The target was a carrier domain-containing protein from the PVC group, or possibly one domain of it.

Target sequence: MDENIEQQIKEMIVERLFLKIKPQDMENDKGLIDVYGIDSFNIMEIVVGLEELYGITIKPGEFKLSNFKTVGTIAEFVRSKKK

Starting antibody Fv, numbered sequentially along each chain: VH: EVQLQQSGAELVKPGASVKLSCTASGFTITDYYMHWVKQRPEQGLEWIGRIYLVTGETKYDPKFQGKATITADTSSNTAYLQLSSLTSEDTAVYYCARRSSLDYWGQGTTLTVSS VL: DIVLTQSQKFMSTSVGDRVSVTCKASQNVAELLAWYQQKPGQSPKALIYSASTRHSGVPDRFTGSGSGTDFTLTISNVQSEDLAEYFCQQSWNGTLTFGGGTKLEIK

All structures and binding outcomes here came from computational prediction, and none was measured in an experiment.

The first mutant, light A30E+L32I+L96I, was predicted to be neutral. In CDR-L1, Glu30 lay against target Phe63 as alanine had, while Ile32 only grazed the target, giving up leucine's packing with Phe63 and Leu65. In CDR-L3, Ile96 kept leucine's contact with target Phe41. The starting design remained the incumbent.

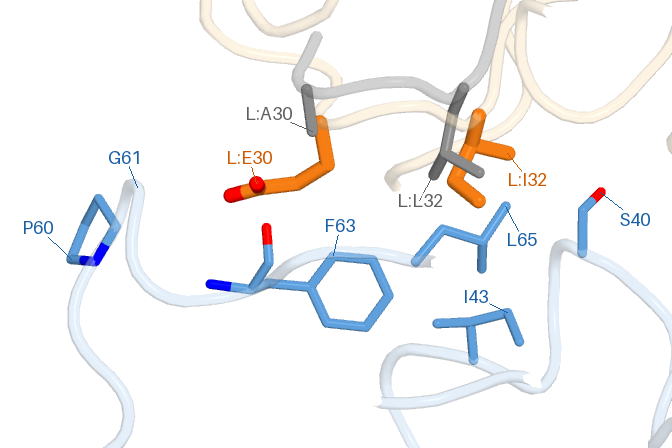
Light L32I and A30E near target Ser40, Ile43, Phe63 and Leu65, with old side chains in gray, new ones in orange and target residues in blue. Only one of the repeated predictions is pictured each time, with dashes for its possible hydrogen bonds; the text counts only contacts that most of the models share.

With heavy R50N+V54P and light L96I, predicted affinity was higher. Heavy position 50 only brushed target Phe41 as either residue, and light Ile96 still packed against that ring. In CDR-H2, Pro54 touched target Phe18 more lightly than valine had, but nearby heavy Tyr52 gained a hydrogen bond to the backbone of target Leu17. Proline restricts a loop's shape and may have helped position the tyrosine, although no edit was isolated. This mutant became the incumbent.

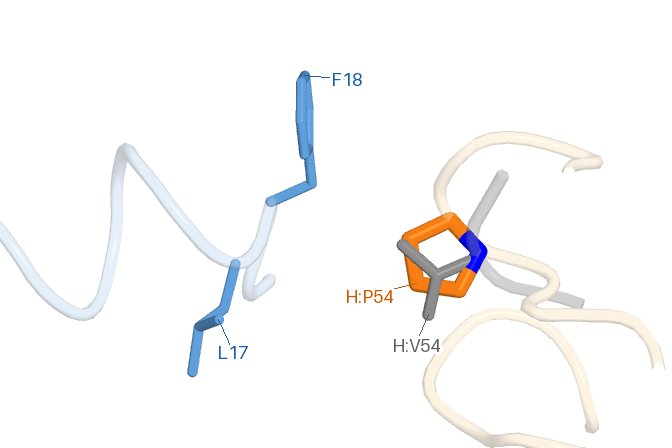
Heavy V54P beside target Leu17 and Phe18.

Heavy P54A+S100Y with light A30V gave a large predicted loss. The mutant could not be placed reliably on the target, leaving only the old contacts as clues. Heavy Ser100, in CDR-H3, had hydrogen-bonded to target Asp39 through both backbone and side chain while packing against Phe41, and a tyrosine may have been too large there. Losing heavy Pro54 or enlarging light Ala30 beside target Phe63 could also have contributed.

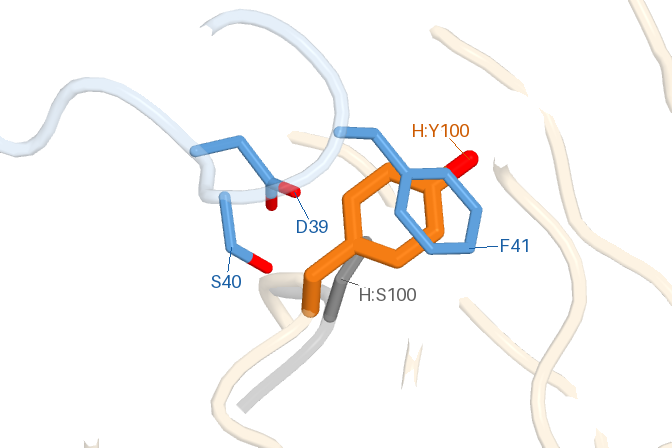
Heavy S100Y laid onto the earlier design's pose, with target Asp39, Ser40 and Phe41.

The calculation disfavored heavy Y52H with light L32W+G94P. Heavy His52 lost tyrosine's bond to the target Leu17 backbone and merely skimmed Asn42. Light Trp32 traded target Leu65 for Ser40, Ile43 and Phe63, while light position 94 stayed marginal to Phe41. That ring gained contacts with light Asn93 but lost heavy His35. The shorter histidine and bulkier tryptophan may have shifted the fit, and the new contacts apparently did not compensate.

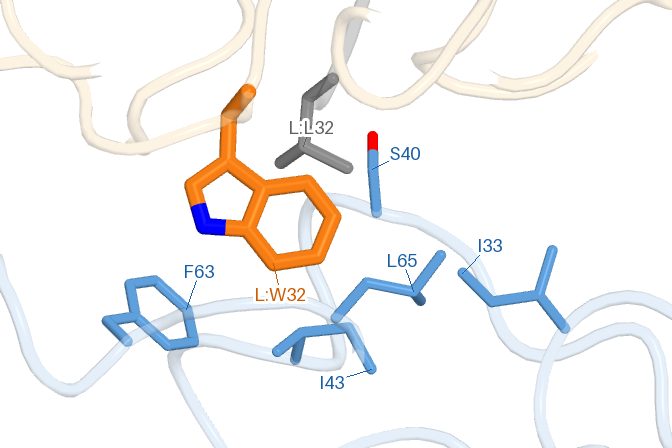
Light L32W among target Ile33, Ser40, Ile43, Phe63 and Leu65.

Heavy Y33H with light L32P was predicted to be harmful. In CDR-H1, His33 replaced tyrosine's packing against target Asp39 with a hydrogen bond and kept Phe41. Light Pro32 retained target Leu65 and added Ser40. Other contacts formed around target Asp39 to Phe41, but heavy Arg99 and light Glu31 lost their bonds to the backbones of target Ile38 and Leu65, and light Ala30 left Phe63. Proline may have distorted CDR-L1, though the histidine could share the blame.

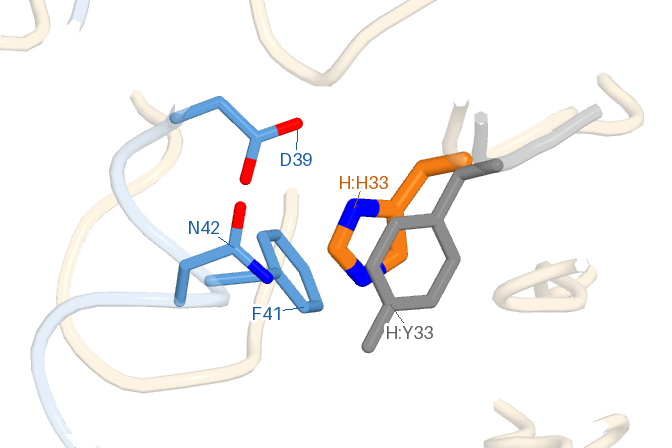
Heavy Y33H with target Asp39, Phe41 and Asn42.

On its own, light N93Y was predicted to be harmless. This CDR-L3 asparagine had made no lasting contact, whereas tyrosine reached target Met44. An aromatic ring is a reasonable partner for methionine, but the added packing brought no clear advantage, and the edit was not kept.

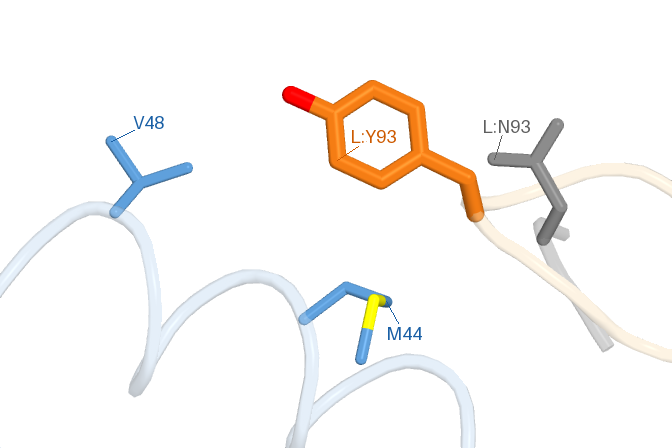
Light N93Y near target Met44 and Val48.

Predicted affinity was lower for heavy D31L+N50S+R99D. Positions 31 and 50 remained in faint contact with target Lys20 and Phe41, respectively. The clearest change came in CDR-H3, where Arg99 had packed against target Gly37 and hydrogen-bonded to the backbones of Ile33 and Ile38. Aspartate could not donate those bonds and placed a negative charge beside target Asp39. That repulsion was a plausible cause, although it was not tested separately.

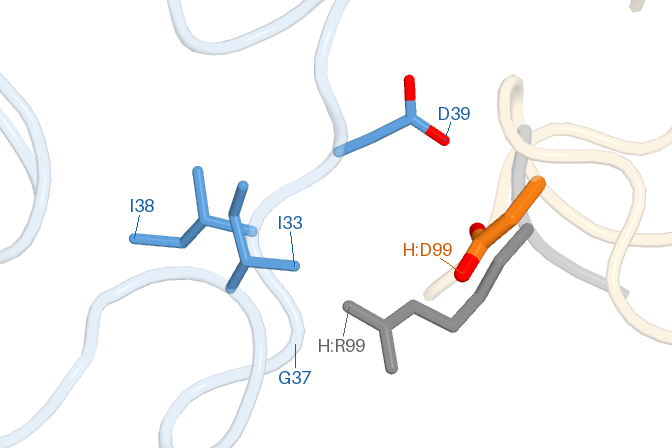
Heavy R99D with target Ile33, Gly37, Ile38 and Asp39.

Heavy Y52F with light E31Y was predicted to be strongly deleterious, and no dependable complex emerged. Both original residues had hydrogen-bonded to the target backbone, heavy Tyr52 at Leu17 and light Glu31 at Leu65. Phenylalanine lacks tyrosine's hydroxyl, and the other edit put a bulky ring in place of a flexible acid. Either change, or both, could have unsettled the interface.

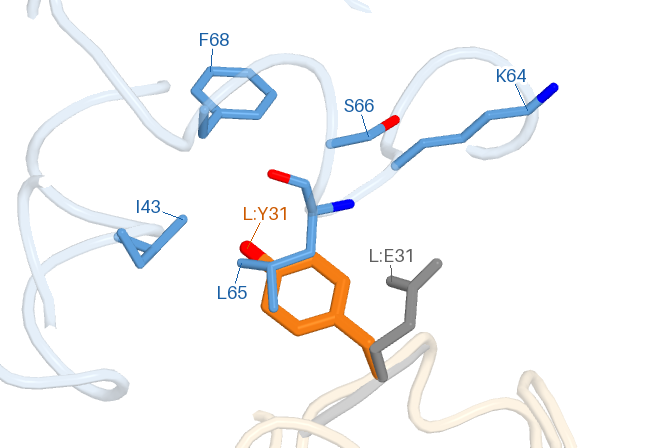
Light E31Y laid onto the earlier design's pose, near target Ile43, Lys64, Leu65, Ser66 and Phe68.

Light A30E+L32I produced a predicted gain. Where Ala30 had rested on target Phe63, the longer Glu30 packed along Lys64 and Leu65 and hydrogen-bonded to the Leu65 backbone, a role that light Glu31 gave up. Ile32 kept leucine's contact with Leu65. Heavy Trp47 and Pro54 settled against target Phe41 and Phe18, although heavy Arg99 lost its bonds to Ile33 and Ile38, and heavy Glu57 came close to the like-charged target Glu45.

This mutant became the incumbent. It differed from the neutral first mutant only by heavy R50N+V54P, which suggested that the value of the light edits depended on the heavy chain.

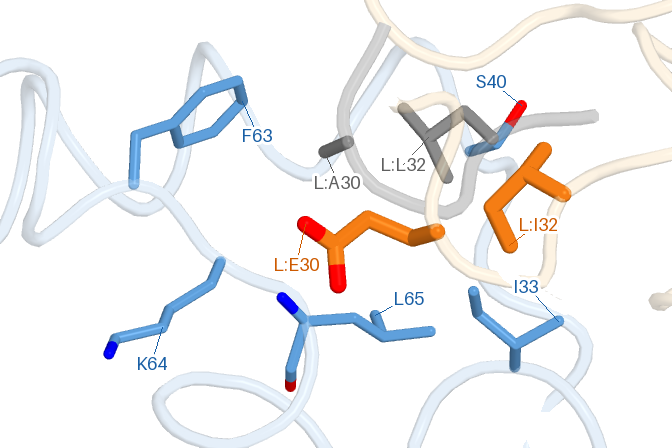
Light L32I and A30E with target Ile33, Ser40, Phe63, Lys64 and Leu65.

Heavy D31G left predicted affinity essentially unchanged. In the incumbent, this CDR-H1 aspartate formed a salt bridge with target Lys20, whereas glycine made no steady contact. Heavy Tyr52 also switched its hydrogen bond from target Leu17 to Asn42. Surface salt bridges compete with water and often contribute little, which may explain the tolerance. The edit was not carried forward.

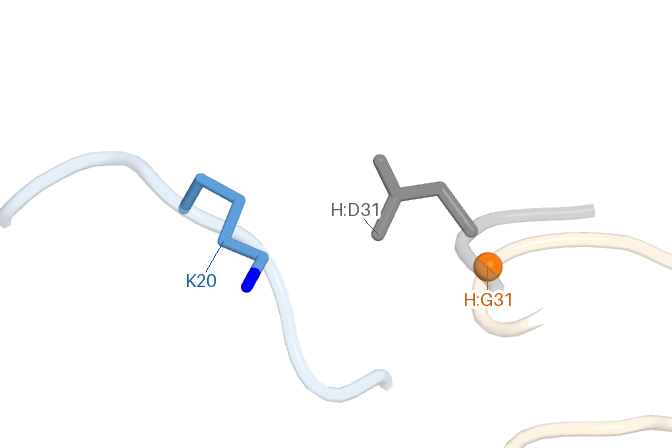
Heavy D31G and target Lys20.

The calculation strongly disfavored heavy Y33P with light T95E, and could not settle on a trustworthy pose. Heavy Tyr33 had packed against target Asp39 and Phe41 and hydrogen-bonded to Asn42, a combination that proline could not supply. Light Thr95 had only been at the fringe of Phe41. Losing the tyrosine seemed the likelier cause, but a new charge near that hydrophobic ring might also have hurt.

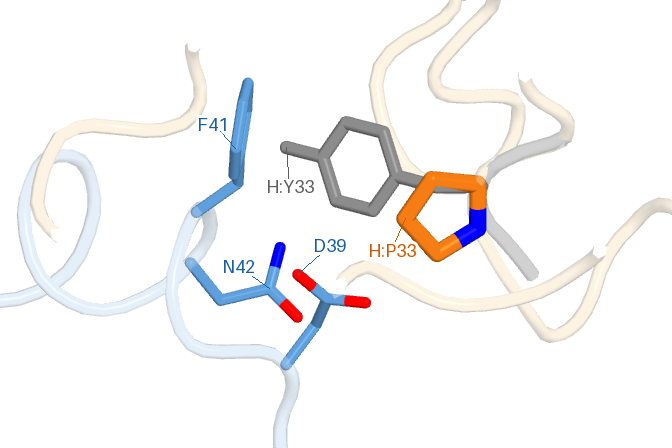
Heavy Y33P laid onto the earlier design's pose, with target Asp39, Phe41 and Asn42.

A large predicted loss followed heavy D31G+T55I+S100D, again without a reliable binding arrangement. D31G had been neutral alone, which pointed toward the other edits. Thr55 had packed against target Phe18, and Ser100 had hydrogen-bonded to Asp39. Aspartate at position 100 would exchange a hydrogen-bond donor for a charge that repels Asp39. Together with the mutant carrying S100Y, this suggested a need for a small, uncharged polar residue, though neither substitution was tried alone.

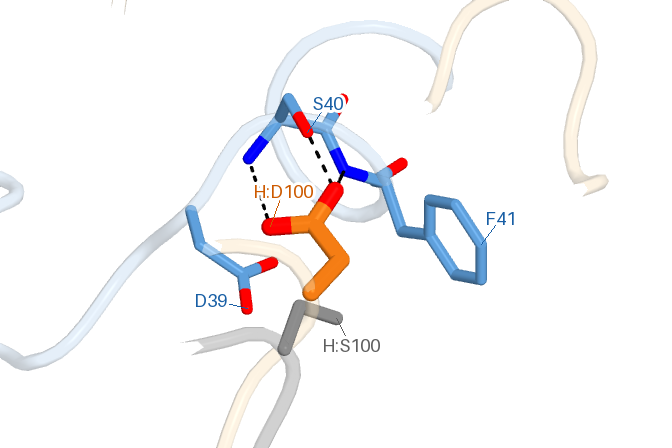
Heavy S100D with target Asp39, Ser40 and Phe41.

Light Y49S was predicted to be neutral. Neither side chain at this framework position engaged the target consistently. Elsewhere, light Asn93 gained packing with target Phe63 and light Ser91 lost it with Phe41, with no evident net effect. The incumbent stayed.

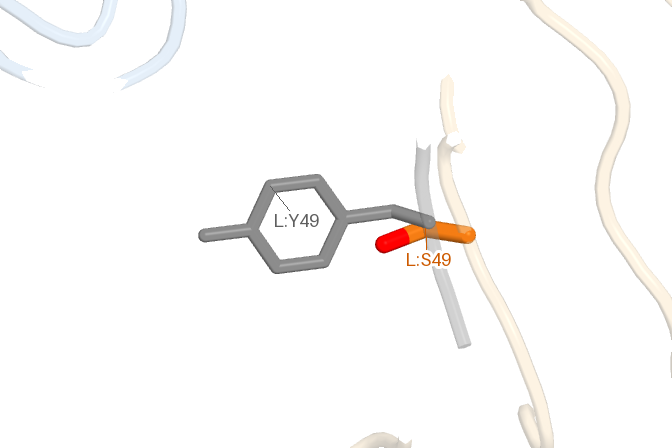
Light Y49S, with no target residue close enough to be drawn.

Heavy P54L was predicted to be deleterious. Leucine packed against target Phe18 as proline had, but heavy Thr55 lost that ring and heavy Tyr52 lost its bond to the Leu17 backbone. Because this edit stood alone, it supported the idea that proline mattered more for shaping CDR-H2 and placing its neighbors than for its own hydrophobic contact.

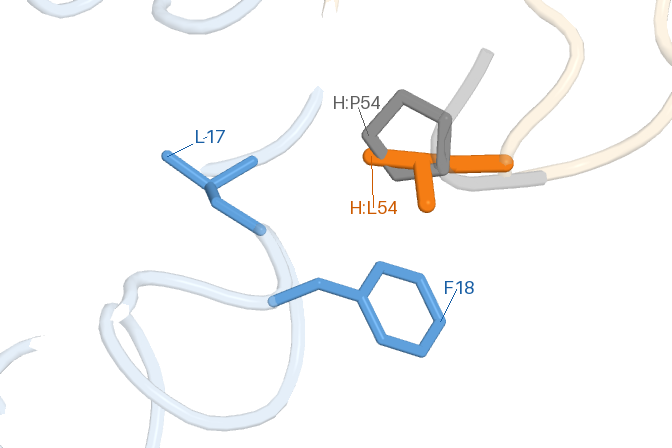
Heavy P54L beside target Leu17 and Phe18.

Light N93Y, tried on the incumbent that now carried Glu30 and Ile32, was predicted to be beneficial. Asparagine had scarcely reached target Phe63, while tyrosine packed against it, pairing one aromatic ring with another. The same edit had been neutral when it met Met44, so the CDR-L1 changes had probably given it access to a better partner. This mutant became the incumbent.

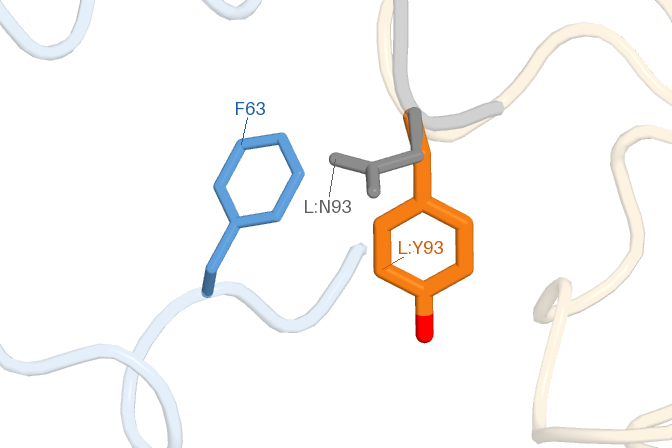
Light N93Y with target Phe63.

That mutant was the best design overall, carrying heavy R50N+V54P and light A30E+L32I+N93Y+L96I. Its predicted affinity was much higher than that of the starting design, and its modelled interface was of moderate confidence.

Final sequence: VH: EVQLQQSGAELVKPGASVKLSCTASGFTITDYYMHWVKQRPEQGLEWIGNIYLPTGETKYDPKFQGKATITADTSSNTAYLQLSSLTSEDTAVYYCARRSSLDYWGQGTTLTVSS VL: DIVLTQSQKFMSTSVGDRVSVTCKASQNVEEILAWYQQKPGQSPKALIYSASTRHSGVPDRFTGSGSGTDFTLTISNVQSEDLAEYFCQQSWYGTITFGGGTKLEIK

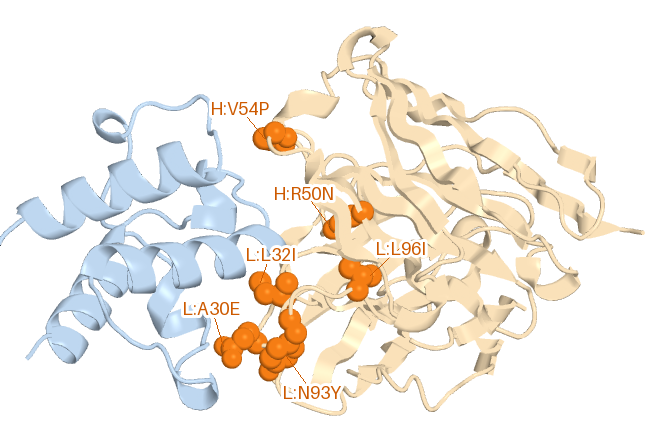
The whole final complex, with the target in pale blue, the binder in pale orange and side chains that differ from the start as orange spheres.

Overall, the predictions favored a binder that surrounded target Phe41, here with heavy Tyr33, His35, Trp47 and Ser100 and light Ser91 and Ile96. The neighboring polar residues suited uncharged hydrogen-bond partners: heavy Ser100 for target Asp39, light Ser91 for Ser40 and heavy Tyr33 for Asn42. Heavy Arg99 offered a long donor to the nearby target backbone.

On one flank, target Phe63 to Leu65 suited aromatic residues at light 92 and 93, an aliphatic residue at light 32 and a glutamate able to reach the Leu65 backbone. Light Glu31 added a salt bridge to target Lys69. On the other flank, target Leu17 and Phe18 suited tyrosine at heavy 52, proline at 54 and threonine at 55, while the salt bridge to Lys20 appeared dispensable.

The calculation disfavored leucine at heavy 54. With less certainty, since the edits came in groups, it argued against acids facing target Asp39, bulk at heavy 100, tryptophan or proline at light 32, and replacing heavy Tyr33, heavy Tyr52 or light Glu31. Added contacts alone did not ensure a predicted gain, and edits that were neutral in one background could be favored in another.